The target is a transposase from the Terrabacteria group, possibly a single domain of it.

Target sequence: MGKRLNEETRLQIVKEALAGIKVGVLARMYTIHPETIRGWIREHRDEITPDEIPLADEHVQELQRLQEVESRYEKAVKVLGEKELEIEILRELLKKKNPAYLKPTK

Starting nanobody (VHH), numbered sequentially along the chain: QVQLQESGGGLVQAGGSLRLSCAASGSSISGYPVGWYRQAPGKQRELVAVIWDEKTNYADSVKGRFTISRDNAKNTVYLQMDSLRPEDTAVYYCNAWDPLDDGLNYWGQGTQVTVSS

A model of the two together, with the target as the first chain:
């Protein structure tokens, strides 16, 4: 499956990874399994020099922006989840302190 | 885990020079690509220089004026900025990452560089 993509496309993806784009982002963008991309990086890493990294490429700059937005989103979701857990803990504590909740029932 | 701290920013006249430092603590960054990014107010963050295994690359806007280097004994990466221009005014960040490990992407807090005309 990984060998279906031509070498030019695989090298471009490796260069994007070397430009700081996370493998997970590349995997989702190109619909390729992350371990396939890691294999390409191991295969081509020594063949690519830093002057081949596309620092000025608009596509790479957009991927860097999207990666930053995704990272900010993930942090926000994590904070929201922590707040939901705090709310559930406080609700349980309030139930235990409610006189009706503490009274024996029939 | 790695913590990165930038220093060396400040106010400088156009045509002047500054040397930024990115000191790493916790673990060695000698095996990782390290880059300098900058972000001017209202603009997107841009990669301006990268070093990996003693090899370097630069954005066209800084080529010939900026030099990235590494001192592995001090676990520090430098950005020598010469012939500074007002358009180089930005917060400068260093970044170290491992392209094979999704969780290894470390950023410093940034250092302000201001170039007056």
């Amino acid at each position: 499956m990984g060998k279906r993509l031509n070498e030019e496309t695989r090298l471009q993806i490796v260069k994007e990874a070397l430009a700081g784009i996370k493998v997970g982002v590349l995997a989702r963008m190109y619909t390729i399994h992350p371990e396939t991309i890691r294999g390409w990086i191991r295969e081509h890493r020594d063949e690519i020099t830093p002057d081949e990294i596309p620092l000025a490429d608009e596509h790479v700059q957009e991927l860097q922006r999207l990666q930053e937005v995704e990272s900010r989103y993930e942090k926000a979701v994590k904070v929201l989840g922590e707040k939901e857990l705090e709310i559930e803990i406080l609700r349980e504590l309030l139930k235990k302190k409610n006189p009706a909740y503490l009274k024996p029932t029939k | 885990q790695v913590q990165l701290q930038e220093s060396g920013g400040g106010l400088v006249q156009a045509g002047g020079s500054l040397r930024l430092s990115c000191a790493a603590s916790g673990s060695s960054i000698s095996g990782y690509p390290v880059g300098w990014y900058r972000q001017a107010p209202g603009k997107q963050r841009e990669l301006v220089a990268v070093i990996w295994d003693e090899k370097t690359n630069y954005a066209d806007s800084v080529k010939g004026r900026f030099t990235i280097s590494r001192d592995n004994a001090k676990n520090t990466v430098y950005l020598q900025m010469d012939s500074l221009r007002p358009e180089d005014t930005a917060v400068y960040y260093c970044n170290a990452w491992d392209p094979l490990d999704d969780g290894l992407n470390y950023w410093g807090q940034g250092t302000q560089v201001t170039v007056s005309s």

All structures and effects on binding described here are computational predictions, and none has been measured.

## Variant 1: position 57

N57Y, in the binder's CDR2, is predicted to destabilize the complex. N57 hydrogen-bonds to the backbone of target P50 and I53 and rests against P50 and L55. With tyrosine there, the model cannot place the binder reliably. A bulky ring is probably a poor substitute for a short amide that reaches the target's main chain. The starting sequence remains the working design.

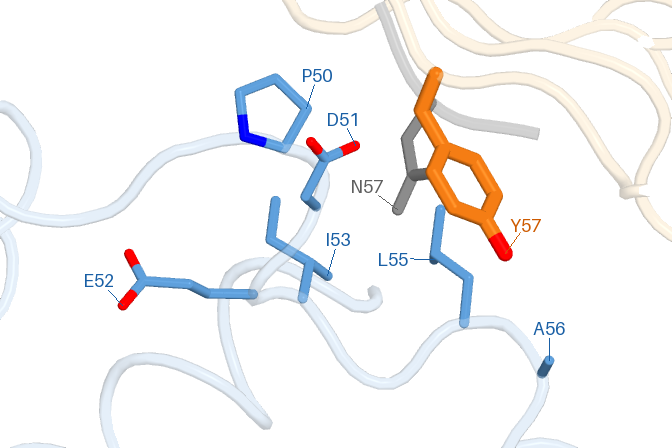
N57Y near target P50, I53 and L55, with the old side chain in gray, the new one in orange and target residues in blue. These views use one predicted model apiece and draw its polar contacts as dashes; some don't hold up in repeat predictions, and the text doesn't count them.

## Variant 2: position 105

N105S, in CDR3, is predicted to stabilize the complex and becomes the working design. N105 lies against target K22, whereas serine makes no lasting contact. Elsewhere in the loop, binder P99 now reaches target I41. The smaller side chain may let CDR3 settle differently, though the contacts don't establish a cause.

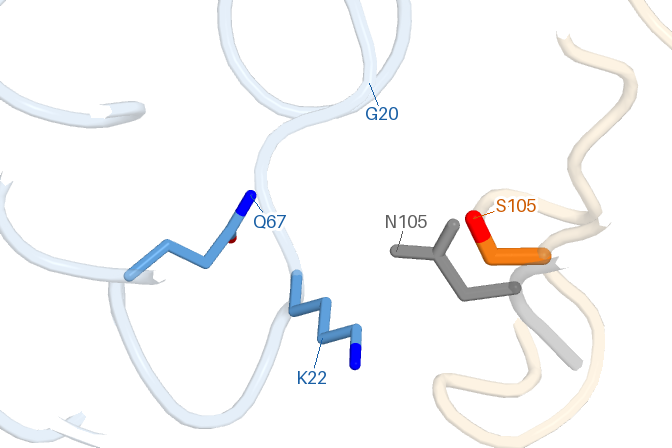
N105S with target G20, K22 and Q67.

## Variant 3: position 100

With L100I in CDR3, the prediction is a less stable complex. L100 sits against R38, I41 and R42 on a target helix, where isoleucine and the aliphatic stems of the arginines offer a nonpolar surface. The variant has no dependable binding mode. Isoleucine is just as hydrophobic as leucine but branches closer to the backbone, so shape likely matters here. L100 stays.

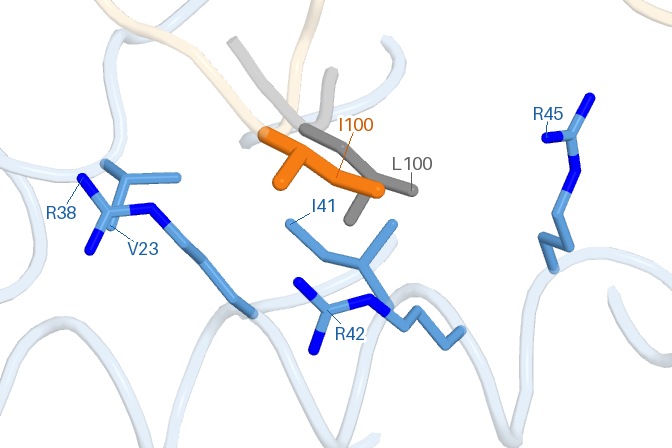
L100I with target R38, I41, R42 and R45.

## Variant 4: positions 56, 99 and 103

T56S+P99A+G103D is predicted to stabilize the complex, and all three mutations enter the working design. In CDR2, residue 56 only grazes target P50 before and after. In CDR3, A99 keeps proline's contacts with target L18 and I41 and adds A17, while residue 103 stays clear of the target. Binder L100 also extends to target R45. The contacts change mainly around 99 and 100, but no single mutation can be credited.

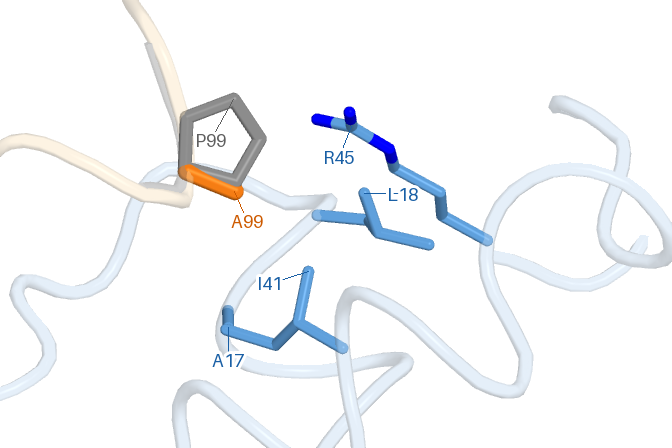
P99A with target A17, L18, I41 and R45.

## Variant 5: position 28

S28T leaves predicted stability essentially unchanged. Neither serine nor threonine at this CDR1 position touches the target consistently, so the extra methyl group has little to act on. The working design keeps S28.

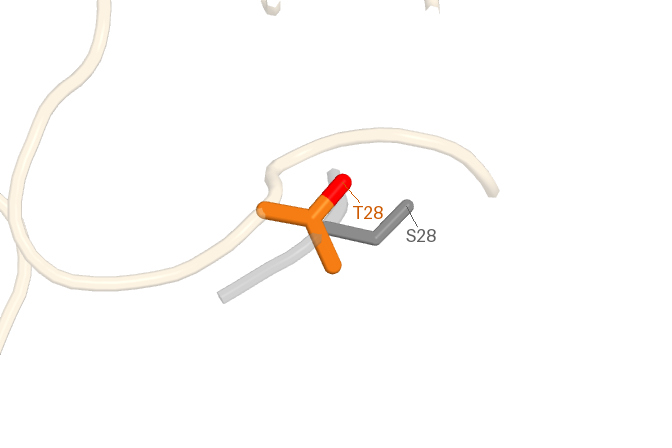
S28T, with no target residue close enough to be drawn.

## Variant 6: position 33

P33I, also in CDR1, makes no appreciable difference to predicted stability and is not kept. Isoleucine reaches target L18, which proline does not. Meanwhile binder W52 trades target T49 and I53 for R45, and binder K55 loses T49. The new hydrophobic contact may simply be offset by the shift in CDR2.

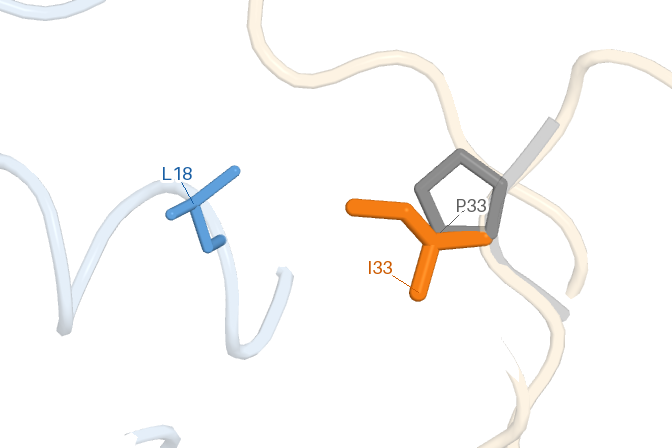
P33I beside target L18.

## Variant 7: positions 29, 56 and 100

I29L+S56T+L100I is predicted to destabilize the complex severely and is dropped. Residue 29 in CDR1 stays off the target, and T56 only skims target P50 and D51. I100 still meets target R38, I41 and R42, and its backbone hydrogen-bonds to R38, but it no longer reaches R45. Binder A99 loses target I41, although N57 gains a hydrogen bond to the target I53 backbone. L100I is a suspect because it is unfavorable alone, but the other mutations may contribute.

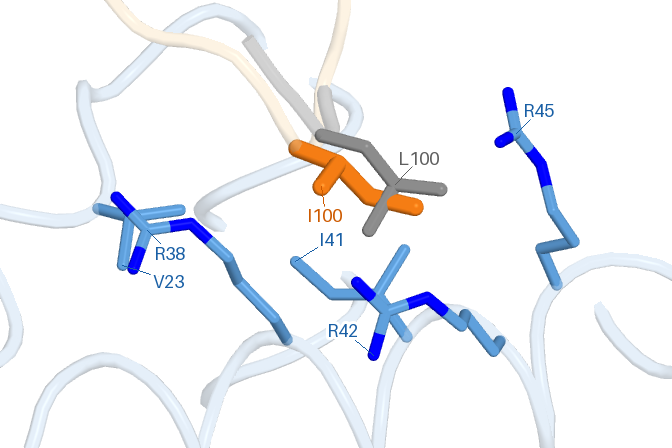
L100I with target V23, R38, I41, R42 and R45.

## Variant 8: positions 56, 98 and 99

A large predicted destabilization follows from S56Y+D98Q+A99F, so the working design stands. Beforehand, S56 and D98 only brush target P50 and R45, respectively, while A99 nestles against target A17, L18 and I41. The variant cannot be placed with confidence. Aromatic rings at formerly small positions could crowd the interface, and losing a negative charge near R45 could also hurt, but these effects can't be separated here.

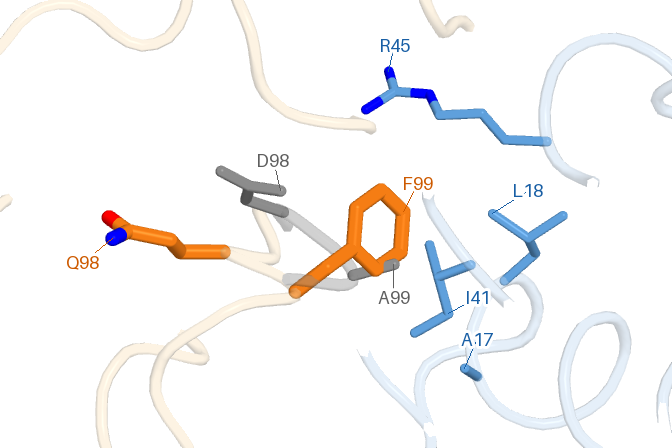
A99F and D98Q with target A17, L18, I41 and R45.

## Variant 9: positions 57, 98 and 99

N57S+D98L+A99L is also predicted to destabilize the complex strongly and is discarded. No reliable bound arrangement emerges. The mutations remove the amide that hydrogen-bonds to the target P50 backbone, take away the charge near target R45, and enlarge the side chain facing target A17, L18 and I41. Any or all of these could be responsible.

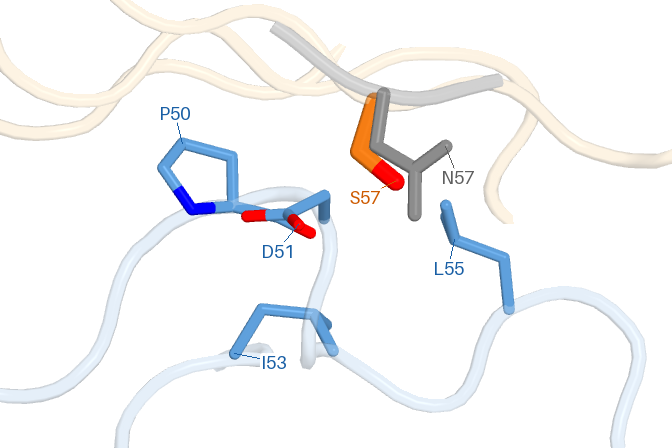
N57S, with the variant laid onto the earlier design's pose, near target P50, D51, I53 and L55.

## Variant 10: position 55

K55G, in CDR2, is predicted to stabilize the complex and joins the working design. Lysine lies along target T49 and P50, while glycine hardly touches P50. Around it, binder E54 moves onto target P50, W52 hydrogen-bonds to the target L18 backbone, and framework Q44 hydrogen-bonds to the target Q61 backbone. W52 gives up target T49, and N57 gives up target D51 and L55. Glycine's small size and backbone freedom plausibly let the binder reseat, so the benefit appears to come through other residues.

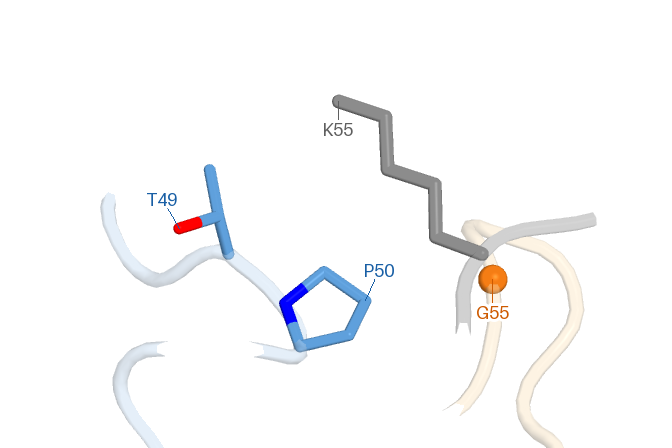
K55G with target T49 and P50.

## Variant 11: position 99

On its own, A99F is predicted to destabilize the complex. In the working design, A99 now makes only light contact with target A17, L18, V23 and I41. Phenylalanine presses against L18, I41 and R45, which looks like better hydrophobic packing, yet A99 is preferred and stays. The ring may be too large to fit without strain, consistent with the poor results of the combinations carrying F99 or L99.

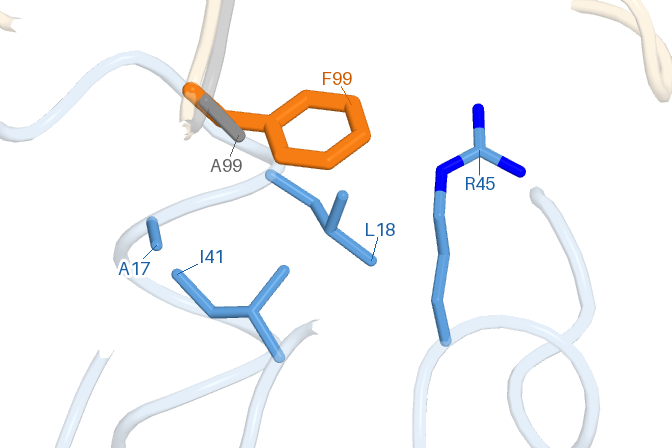
A99F with target A17, L18, I41 and R45.

## Variant 12: position 54

E54G, in CDR2, is predicted to destabilize the complex sharply and is not adopted. Glutamate rests on target P50, which glycine scarcely reaches. The hydrogen bonds from binder W52 to target L18 and from binder Q44 to target Q61 disappear, though N57 regains target L55. The E54 side chain probably helps hold the arrangement that came with K55G, and adjacent glycines may leave the loop too flexible.

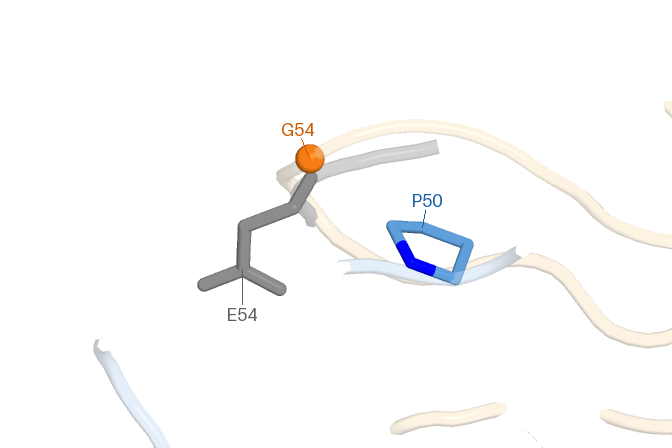
E54G beside target P50.

## Variant 13: positions 50, 100 and 105

For V50R+L100P+S105K, the model predicts a far less stable complex, and the working design is unchanged. No trustworthy pose is found. Arginine puts a long, charged side chain where CDR2's V50 meets hydrophobic target L55. Proline shortens and constrains residue 100, which leans on the target helix and hydrogen-bonds through its backbone to R38. Lysine brings positive charge next to target K22. Each is a plausible liability, but none is tested alone.

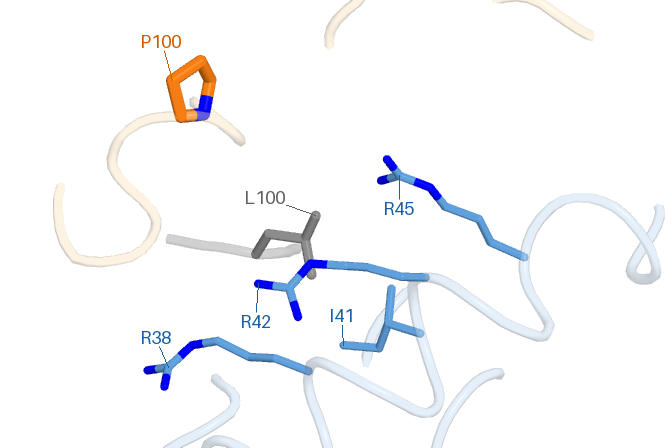
L100P, with the variant laid onto the earlier design's pose, near target R38, I41, R42 and R45.

## Variant 14: positions 52, 99 and 105

W52Y+A99P+S105N is predicted to be roughly neutral for the complex and is not carried forward. Like tryptophan, Y52 hydrogen-bonds to the target L18 backbone and lies against target P50 and I53. P99 contacts target L18, and N105, like serine, only brushes target K22. Binder W97 adds a hydrogen bond to the target A17 backbone, and N57 picks up target L55.

Tyrosine appears able to fill tryptophan's role. The other mutations restore starting residues, so either the earlier gains depend on context or effects cancel here.

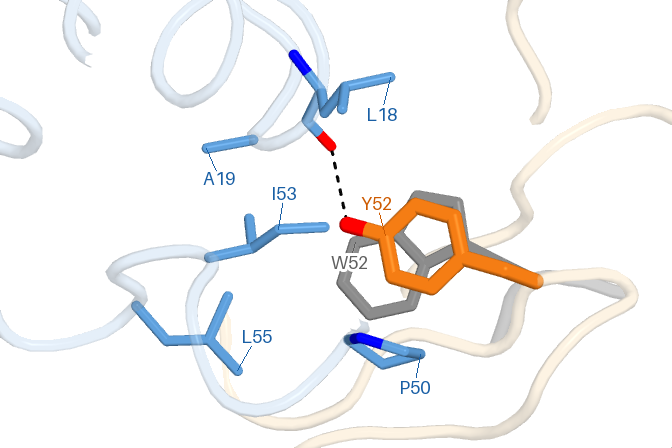
W52Y with target L18, A19, P50, I53 and L55.

## Variant 15: positions 50, 54 and 57

V50Y+E54R+N57S is predicted to destabilize the complex greatly and is set aside. Y50 hydrogen-bonds to the target L18 backbone and adds I53 to valine's contact with target L55. R54 still touches target P50 and bonds to the backbone of target D46 and I48. However, S57 lacks asparagine's hydrogen bonds to target P50 and I53. Also gone are the bonds from binder W52 to target L18 and binder Q44 to target Q61, along with W97's contact with target A19. The new interactions seem to displace a more favorable network.

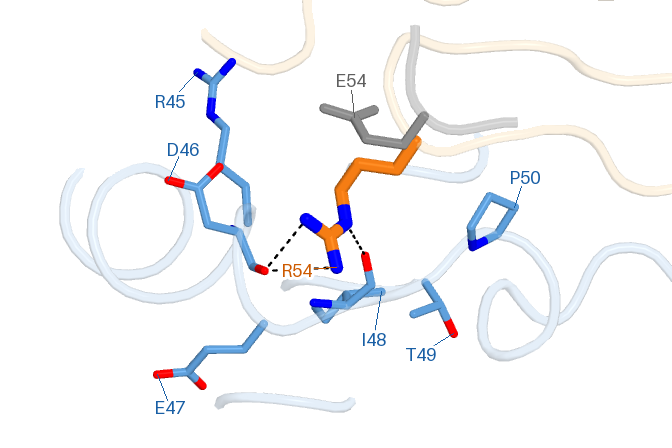
E54R with target R45, D46, I48 and P50.

## Variant 16: position 100

L100K brings a large predicted loss of complex stability, so leucine stays. L100 fits against target R38, I41 and R42, whereas the lysine variant has no convincing pose. Lysine likely covers the nonpolar patch less well while placing a positive charge among arginines. Since isoleucine is also unfavorable, both shape and charge seem to matter.

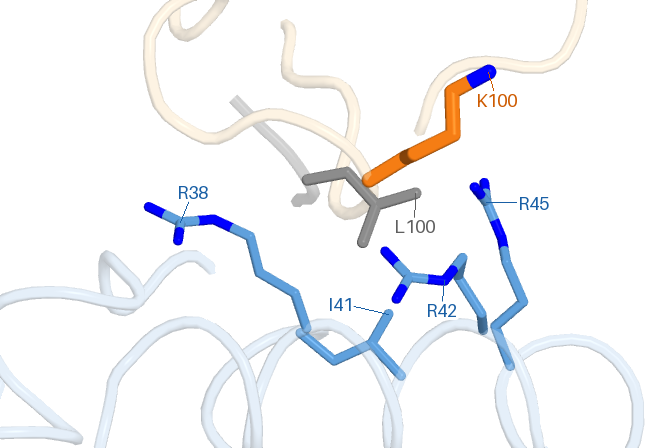
L100K with target R38, I41, R42 and R45.

## Variant 17: position 59

A59W, at the end of CDR2, is predicted to destabilize the complex and is left out. Alanine just grazes target L55 and A56, while tryptophan lies against A56 and Q61. Binder Q44 loses its hydrogen bond to target Q61, and framework L47 shifts from target L55 to Q64. Binder W52 and N57 move onto L55, with N57 losing its packing against target P50. The large ring probably pushes this edge of the interface out of register.

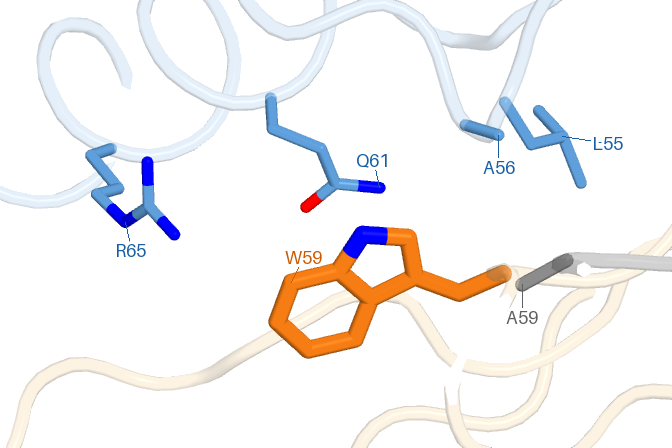
A59W with target L55, A56, Q61 and R65.

## Variant 18: position 102

D102E, in CDR3, is predicted to destabilize the complex drastically and is not kept. Aspartate lies against target K22 and V23 and hydrogen-bonds to the backbone of V23 and G24, at the start of a helix. With glutamate, the model finds no credible placement. The charge is the same, so the extra methylene likely moves the carboxylate away from the position those backbone groups require.

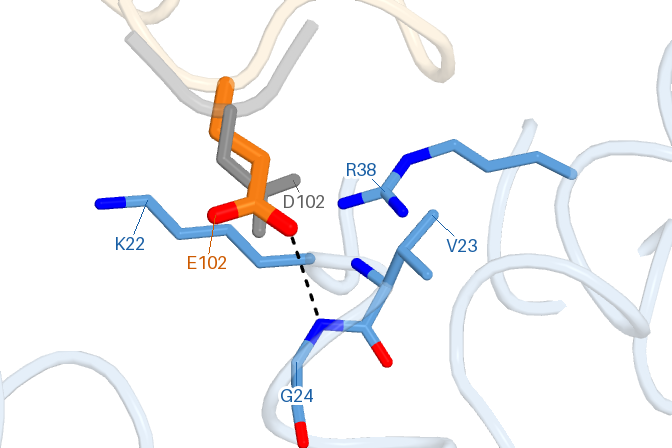
D102E with target K22, V23, G24 and R38.

## The final design

The best design overall is variant 10, which carries K55G+T56S+P99A+G103D+N105S. Its complex is predicted to be much more stable than the starting one, and its interface is modelled with confidence.

Final sequence: QVQLQESGGGLVQAGGSLRLSCAASGSSISGYPVGWYRQAPGKQRELVAVIWDEGSNYADSVKGRFTISRDNAKNTVYLQMDSLRPEDTAVYYCNAWDALDDDLSYWGQGTQVTVSS

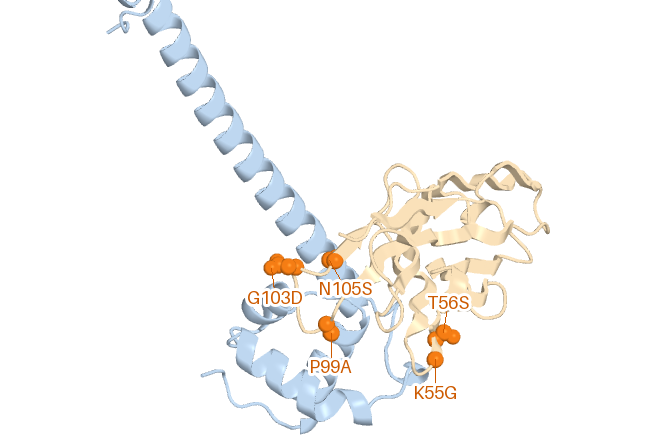
The whole final complex, with the target in pale blue, the binder in pale orange and side chains that differ from the start as orange spheres.

## What the predictions favor against this target

In CDR3, the predictions favor leucine at 100 against target R38, I41 and R42, and aspartate at 102 against the backbone of target V23 and G24. Even the conservative swaps L100I and D102E are unfavorable, as is positive charge at 100. Binder W97 covers target A19 and G20, though it is never varied.

In CDR2, they favor an aromatic hydrogen-bond donor at 52, tryptophan or possibly tyrosine, reaching the target L18 backbone. They also favor keeping glutamate at 54 against target P50, and asparagine at 57 for the backbone of target P50 and I53. Binder L47 and V50 provide nonpolar contact with target L55, and Q44 bonds to target Q61, although none is tested in isolation.

Beside these anchors, small residues do well: glycine at 55, alanine at 59, alanine or proline at 99, and serine at 105, whose benefit may depend on context. The predictions argue against aromatic bulk at 57, 59 and 99, and against removing the side chain at 54. Extra contacts alone are a poor guide here, since several variants add them and still yield a less stable predicted complex.